The target was a LAGLIDADG homing endonuclease from Floccifex, a member of a family of site-specific DNA-cleaving enzymes; the sequence used may represent a single domain. The binding site comprised two helices and neighbouring loop and strand residues. The starting design was a helical minibinder of 90 residues.

Target sequence: MEFAQTKEILNDLLFQYNGNGDTKPGILKVTEAMGGCFYLTYQNEKGKQNIKIDPSQFTCKGTLAKYILNLVF

Starting design: MTEKEREALREARRVIRRTRRLIRRVRRLIRRLERRGRNVSRERRAFEFRTRLFEEDATKGDLTDEYTVARLLFLYYMLIRVLRELEELQ

Structure prediction before any mutation:
Amino acid sequence: MEFAQTKEILNDLLFQYNGNGDTKPGILKVTEAMGGCFYLTYQNEKGKQNIKIDPSQFTCKGTLAKYILNLVF
Amino acid sequence: MTEKEREALREARRVIRRTRRLIRRVRRLIRRLERRGRNVSRERRAFEFRTRLFEEDATKGDLTDEYTVARLLFLYYMLIRVLRELEELQ
Repeated sequence: MEFAQTKEILNDLLFQYNGNGDTKPGILKVTEAMGGCFYLTYQNEKGKQNIKIDPSQFTCKGTLAKYILNLVF
Repeated sequence: MTEKEREALREARRVIRRTRRLIRRVRRLIRRLERRGRNVSRERRAFEFRTRLFEEDATKGDLTDEYTVARLLFLYYMLIRVLRELEELQ
């Protein structure tokens, strides 16, 4: 996926699934990383997690969203 | 429509039905806990926010788009977690 498209999707997911801090596990933070990647900070049953997202690993936004879904839940 | 779009639509309809049943169940549980004097204001806010986002995606989203289905699934699982938290308060 393009860097700009990936950024848009990650920020949309962050907005919808981090809310106002009243949500339990969800997406906590999205940070731009070197090399056109992102760091995704999320919380699941094991606690707070951090992972690198490389846009080149994803063919479309649906695939990216489902990958993140499986990380968080 | 393509076969991929038909599959997305079928999945979206399934998720929407399950989520609407879940919303009714969570709403009933919140009301029950409130009648018992439990403080569930945090869980109620999370529930109301997620329900609003769900209805927006379910009514206005393109249900043939796999991304819309993924967003609906996110909201379903967020609501499942609200339910589990409320069940721990019973």

All structures and effects on binding described here were computed, and none was measured. Each trial introduced mutations into the current lead, initially the starting design, and was compared with it.

In trial 1, the predicted affinity conferred by Arg81Phe exceeded that of the starting design. Both side chains, on binder helix 3, packed against target Pro25 and Phe73. With the partners unchanged, the gain may reflect a better match of an aromatic ring than a flexible, charged side chain to these nonpolar residues. The variant became the current lead.

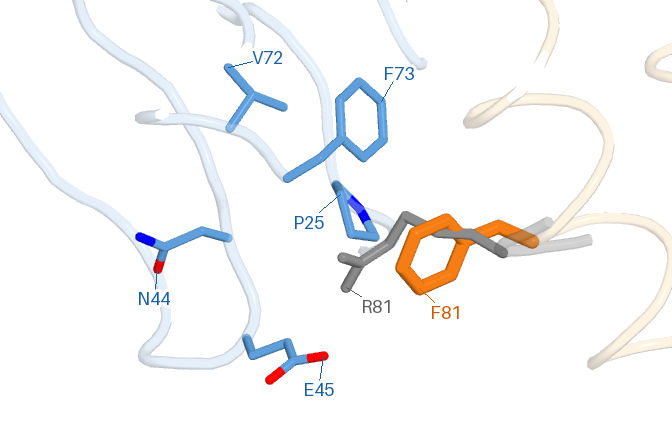
Arg81Phe near target Pro25, Glu45 and Phe73, with the old side chain in gray, the new one in orange and target residues in blue. Dashes in these pictures mark polar contacts in a single prediction; a bond that most other predictions lack is treated as absent in the text.

According to the structural model, Leu53Ile/Glu66Asp (trial 2) left binding essentially unaffected. On helix 2, Leu53 had packed against target Gln16, which Ile53 only grazed. On helix 3, Glu66 and Asp66 both made marginal contact with target Gly62 and Lys66. These conservative changes added no new interaction, and the pair was not kept.

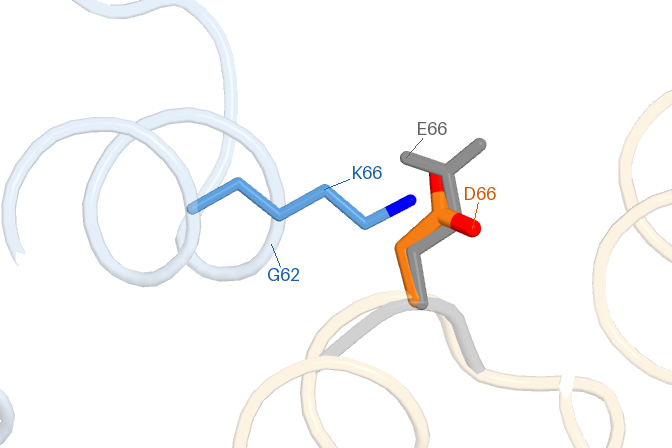
Glu66Asp beside target Gly62 and Lys66.

In trial 3, Glu55Arg/Glu66Asp/Ala70Val appeared in the model to leave the binder better at binding the target. Position 55 on helix 2 had no persistent contact before or after, and Asp66 merely brushed target Gly62. On helix 3, Ala70 had packed only on target Ala65, whereas the larger Val70 also reached Lys66 and Leu69. Fuller packing against this target helix was the most plausible explanation, although the valine was not tested alone. All three mutations were carried forward.

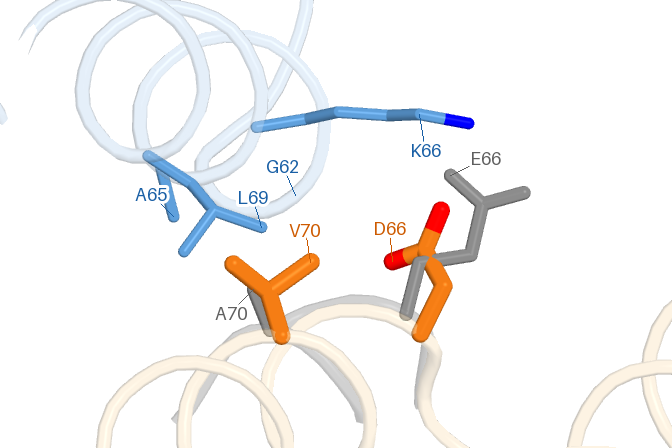
Ala70Val and Glu66Asp facing target Gly62, Ala65, Lys66 and Leu69.

The predicted effect of Arg71Glu (trial 4) on affinity was strongly detrimental, and the variant could not be placed reliably on the target. Arg71, on helix 3, had formed a salt bridge with target Asp12, a hydrogen bond to Gln16 and a backbone hydrogen bond to Tyr17. The charge reversal would put a carboxylate near Asp12, presumably turning attraction into repulsion. The mutation was rejected.

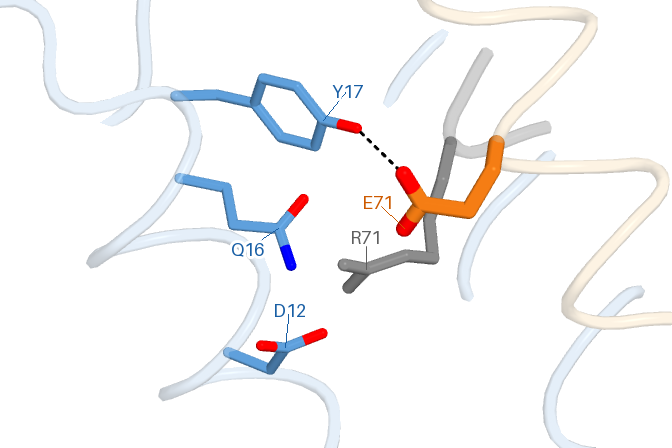
Arg71Glu with target Asp12, Gln16 and Tyr17.

In trial 5, the binder bearing Arg42Gln was predicted to engage the target about as tightly as the current lead. Arg42, on helix 2, lay at the limit of contact with target Asp22, and Gln42 was similarly peripheral to Asp22 and Lys24. The positive charge seemed to contribute little here, and the lead was unchanged.

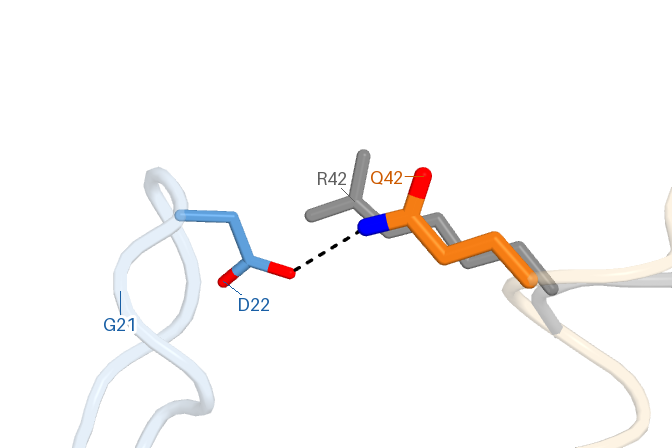
Arg42Gln near target Gly21 and Asp22.

The computed affinity conferred by Arg71Leu/Leu75Ala (trial 6) surpassed that of the current lead. Leu71 gave up the salt bridge to target Asp12 and the hydrogen bond to Gln16, but preserved the backbone hydrogen bond to Tyr17 and packed against that residue. One helical turn away, Leu75 had packed on Tyr17, while Ala75 scarcely reached it. Nonpolar contact with the tyrosine thus shifted from position 75 to 71, and the smaller alanine may have made room. The salt bridge was evidently dispensable in this combination, suggesting that the loss in trial 4 owed more to the added negative charge. Both mutations were retained.

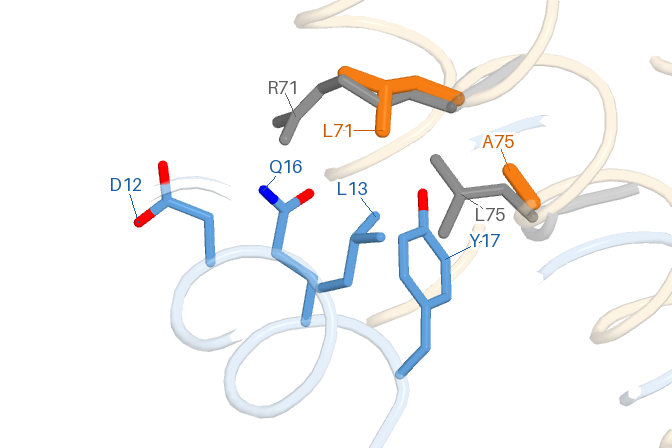
Arg71Leu and Leu75Ala with target Asp12, Leu13, Gln16 and Tyr17.

According to the model, Tyr67Asp (trial 7) sharply decreased binding, leaving no dependable bound arrangement. Tyr67, on helix 3, had packed on target Ile9, Lys61, Gly62 and Ala65, spanning both helices of the site. A short, charged aspartate probably could not cover this surface and would also lie near target Asp12. Tyrosine was kept.

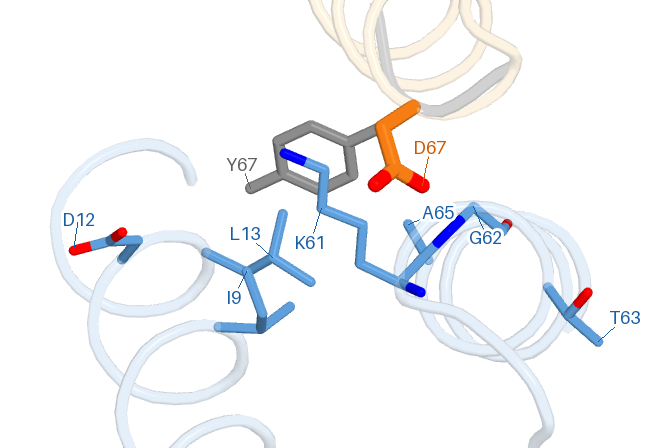
Tyr67Asp, laid onto the earlier design's pose, among target Ile9, Asp12, Lys61, Gly62 and Ala65.

In trial 8, Phe74Leu/Phe81Tyr appeared in the model to leave the binder much worse at binding. Phe74, on helix 3, had packed on target Tyr17, Ile68, Leu69 and Phe73; Leu74 no longer reached Ile68. Tyr81 gained a hydrogen bond to the backbone of target Lys24 and still packed on Lys24 and Pro25, but lost the contacts of Phe81 with Glu45 and Phe73. Reduced packing at either position might have been responsible, and both mutations were discarded.

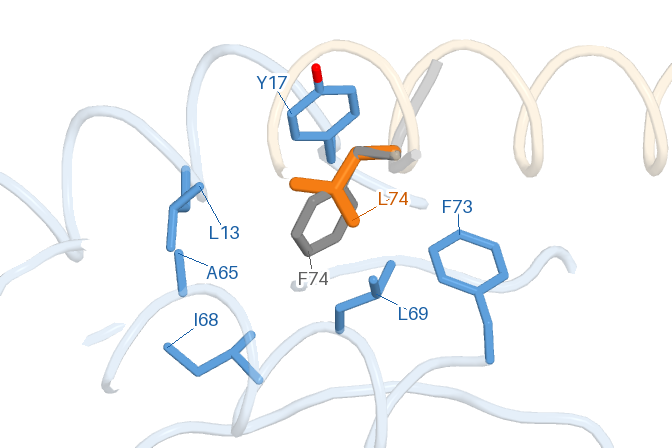
Phe74Leu among target Leu13, Tyr17, Ile68, Leu69 and Phe73.

Little effect on affinity was expected from Arg42Val/Leu53Asn (trial 9). Position 42 exchanged a glancing contact with target Asp22 for one with Lys24. Asn53 replaced packing on target Gln16 with a hydrogen bond to its backbone, and binder Phe81 lost contact with target Phe73. These changes were either minor or offsetting, and the variant was not adopted.

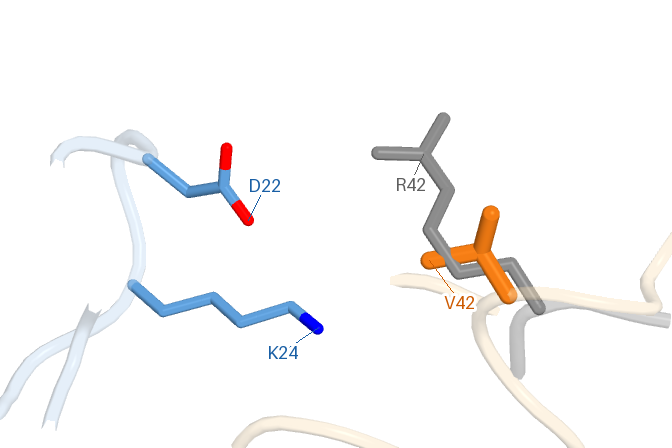
Arg42Val near target Asp22 and Lys24.

In trial 10, the binder bearing Asp57Asn was modelled as engaging the target roughly as tightly as the current lead. Asp57, on helix 2, had only skimmed target Tyr17. Asn57, whose neutral amide can both donate and accept hydrogen bonds, bonded to target Gln16, and binder Phe74 gained packing on target Leu13. The added contacts brought no clear benefit, so the lead stood.

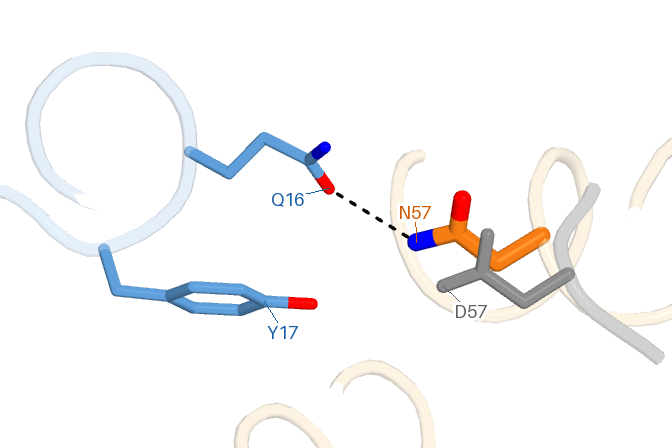
Asp57Asn beside target Gln16 and Tyr17.

The predicted affinity conferred by Arg50Val/Tyr67Phe/Ala75Val (trial 11) trailed far behind that of the current lead, and no credible complex was obtained. Val50, on helix 2, could not reproduce the arginine's hydrogen bond to the backbone of target Gln16. Phe67 kept the ring that had packed on target Ile9, Lys61, Gly62 and Ala65 but lacked the hydroxyl, and Val75 added bulk where alanine had lightly touched Tyr17. Any of these could have contributed, and none was kept.

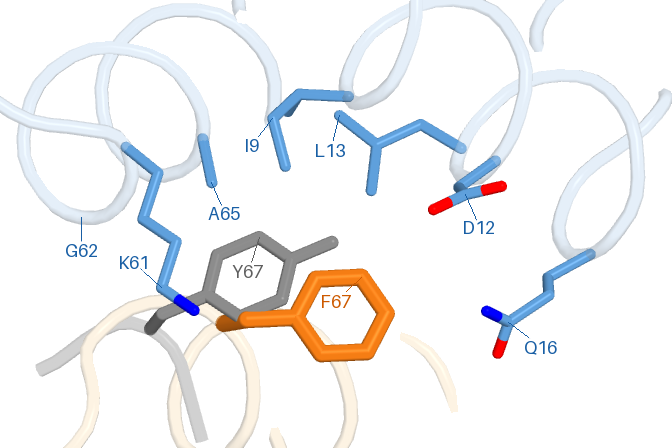
Tyr67Phe, laid onto the earlier design's pose, with target Ile9, Asp12, Lys61, Gly62 and Ala65.

According to the structural model, Phe49Leu/Leu71Ser/Met78Ile (trial 12) greatly decreased binding. On helix 2, Leu49 lost the faint contact of Phe49 with target Gln16. Ser71 kept the backbone hydrogen bond to target Tyr17 but replaced packing on it with a further hydrogen bond. On helix 3, Ile78 packed on target Tyr17 and Phe73 as methionine had, while binder Tyr67 lost contact with target Gly62. Loss of the leucine's nonpolar cover over Tyr17 was a plausible cause, though branching at position 78 could also have mattered. The variant was dropped.

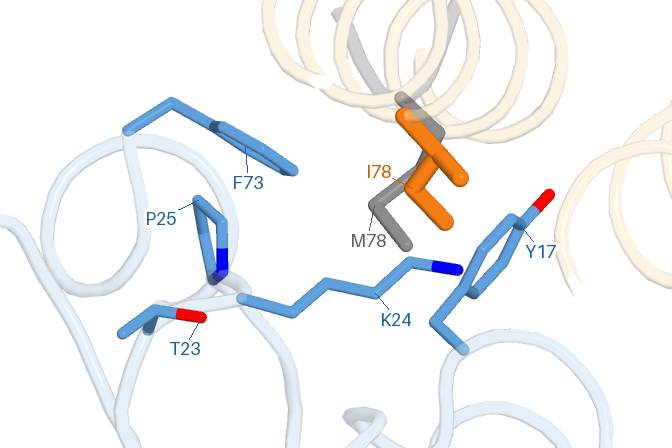
Met78Ile near target Tyr17, Thr23, Pro25 and Phe73.

In trial 13, Phe49Leu alone appeared in the model to leave the binder no better or worse at binding. The slight contact with target Gln16 again disappeared, and target Lys24 gained a salt bridge with binder Glu85 but also came close to the like-charged binder Arg42. This result pointed to position 71 or 78 as the source of the preceding loss. The lead was unchanged.

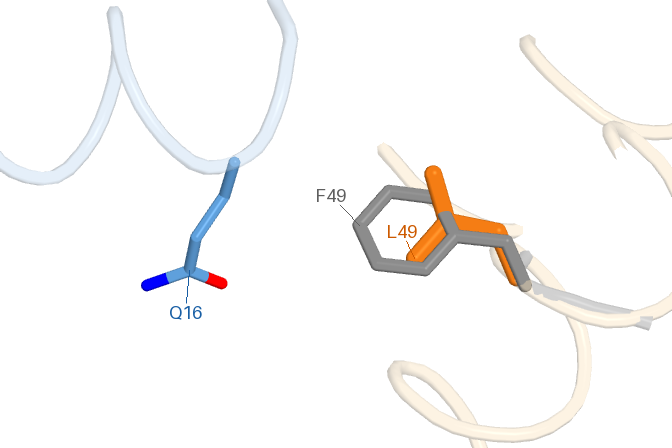
Phe49Leu beside target Gln16.

The predicted effect of Leu73Val/Phe74Ile/Tyr77Phe (trial 14) on affinity was negligible. On helix 3, Val73 and Phe77 maintained packing on target Leu69 and Phe73, respectively, but Ile74 kept only Tyr17, losing Ile68, Leu69 and Phe73. Binder Tyr67 lost contact with target Gly62, Leu71 its backbone bond to Tyr17, and Met78 its packing on Tyr17. Helix 2 may have compensated, as Phe49 now packed on target Phe15 and Gly19, and Arg50 bonded to the Tyr17 backbone. An aromatic residue at 74 was therefore not strictly required, which cautioned against blaming Phe74Leu alone in trial 8. The mutations were not carried forward.

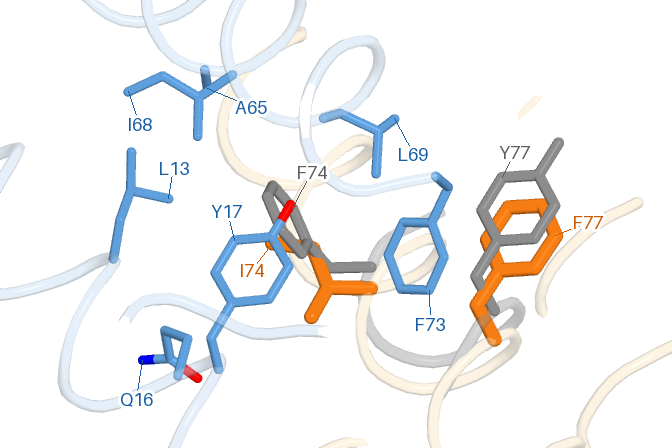
Phe74Ile and Tyr77Phe facing target Tyr17, Ile68, Leu69 and Phe73.

In trial 15, the binder bearing Glu43Gln/Glu56Tyr/Asp57Asn was predicted to engage the target more tightly than the current lead. Positions 43 and 56 on helix 2 made no lasting target contact in either form, whereas Asn57 hydrogen-bonded to both target Gln16 and Tyr17. Binder Arg45 gained a salt bridge with target Asp22 and Phe74 packed on Leu13, although Tyr67 lost Gly62. Because Asp57Asn alone had been neutral, the other mutations probably contributed indirectly, perhaps by reducing negative charge. All three were retained.

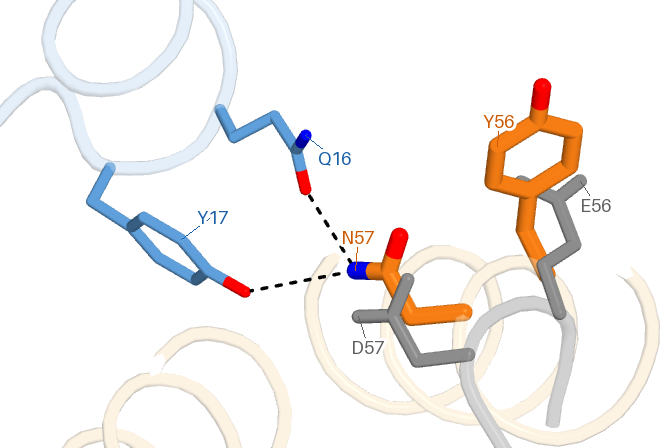
Asp57Asn and Glu56Tyr with target Gln16 and Tyr17.

The computed affinity conferred by Leu53Ile/Met78Gln (trial 16) exceeded that of the current lead. Packing at position 53 moved from target Gln16 to Tyr17. Met78 had packed on target Tyr17, Pro25 and Phe73; Gln78 packed on Tyr17, Thr23 and Phe73 and hydrogen-bonded to the Pro25 backbone. Glutamine, similar in length to methionine, seemed to preserve packing while offering the loop a polar partner. Leu53Ile had brought no gain in trial 2, but its different contact here left the credit unresolved. Both mutations were kept.

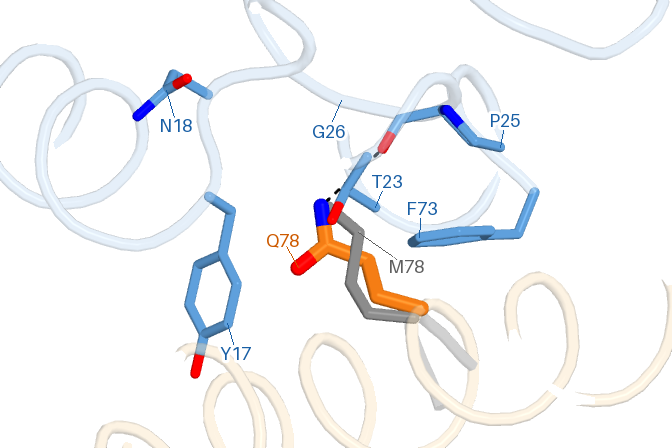
Met78Gln with target Tyr17, Thr23, Pro25 and Phe73.

This variant was the best design overall, with a confidently modelled interface and predicted binding far stronger than that of the starting design.

Final design: MTEKEREALREARRVIRRTRRLIRRVRRLIRRLERRGRNVSRQRRAFEFRTRIFRYNATKGDLTDDYTVVLLLFAYYQLIFVLRELEELQ

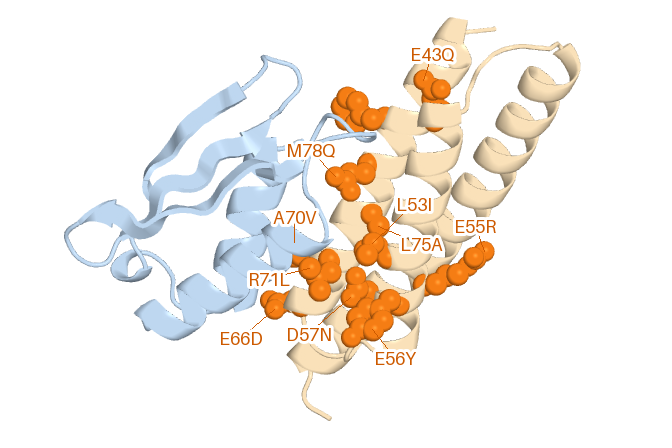
The final complex, with the target in pale blue, the binder in pale orange and side chains that differ from the start as orange spheres.

Overall, the predictions favored a largely nonpolar face on binder helix 3. Tyr67 covered target Ile9, Lys61 and Ala65 and finally hydrogen-bonded to Asp12; Val70 packed along Ala65, Lys66 and Leu69; and Leu71, paired with a small Ala75, lay against Tyr17. Phe74 occupied the hydrophobic patch around target Leu13, Ile68 and Leu69, though it was replaceable in one combination, and Phe81 was preferred to arginine against Pro25 and Phe73. Around this face, the favored design placed hydrogen-bonding side chains at Arg50, Asn57 and Gln78, directed at target residues from Gln16 to Pro25, with Ile53 adding packing on Tyr17. Positions 42 and 49 tolerated the substitutions tried. The predictions argued most clearly against acidic residues at binder positions 67 and 71, near target Asp12, and more tentatively against trading packing on target Tyr17 or Phe73 for a hydroxyl hydrogen bond.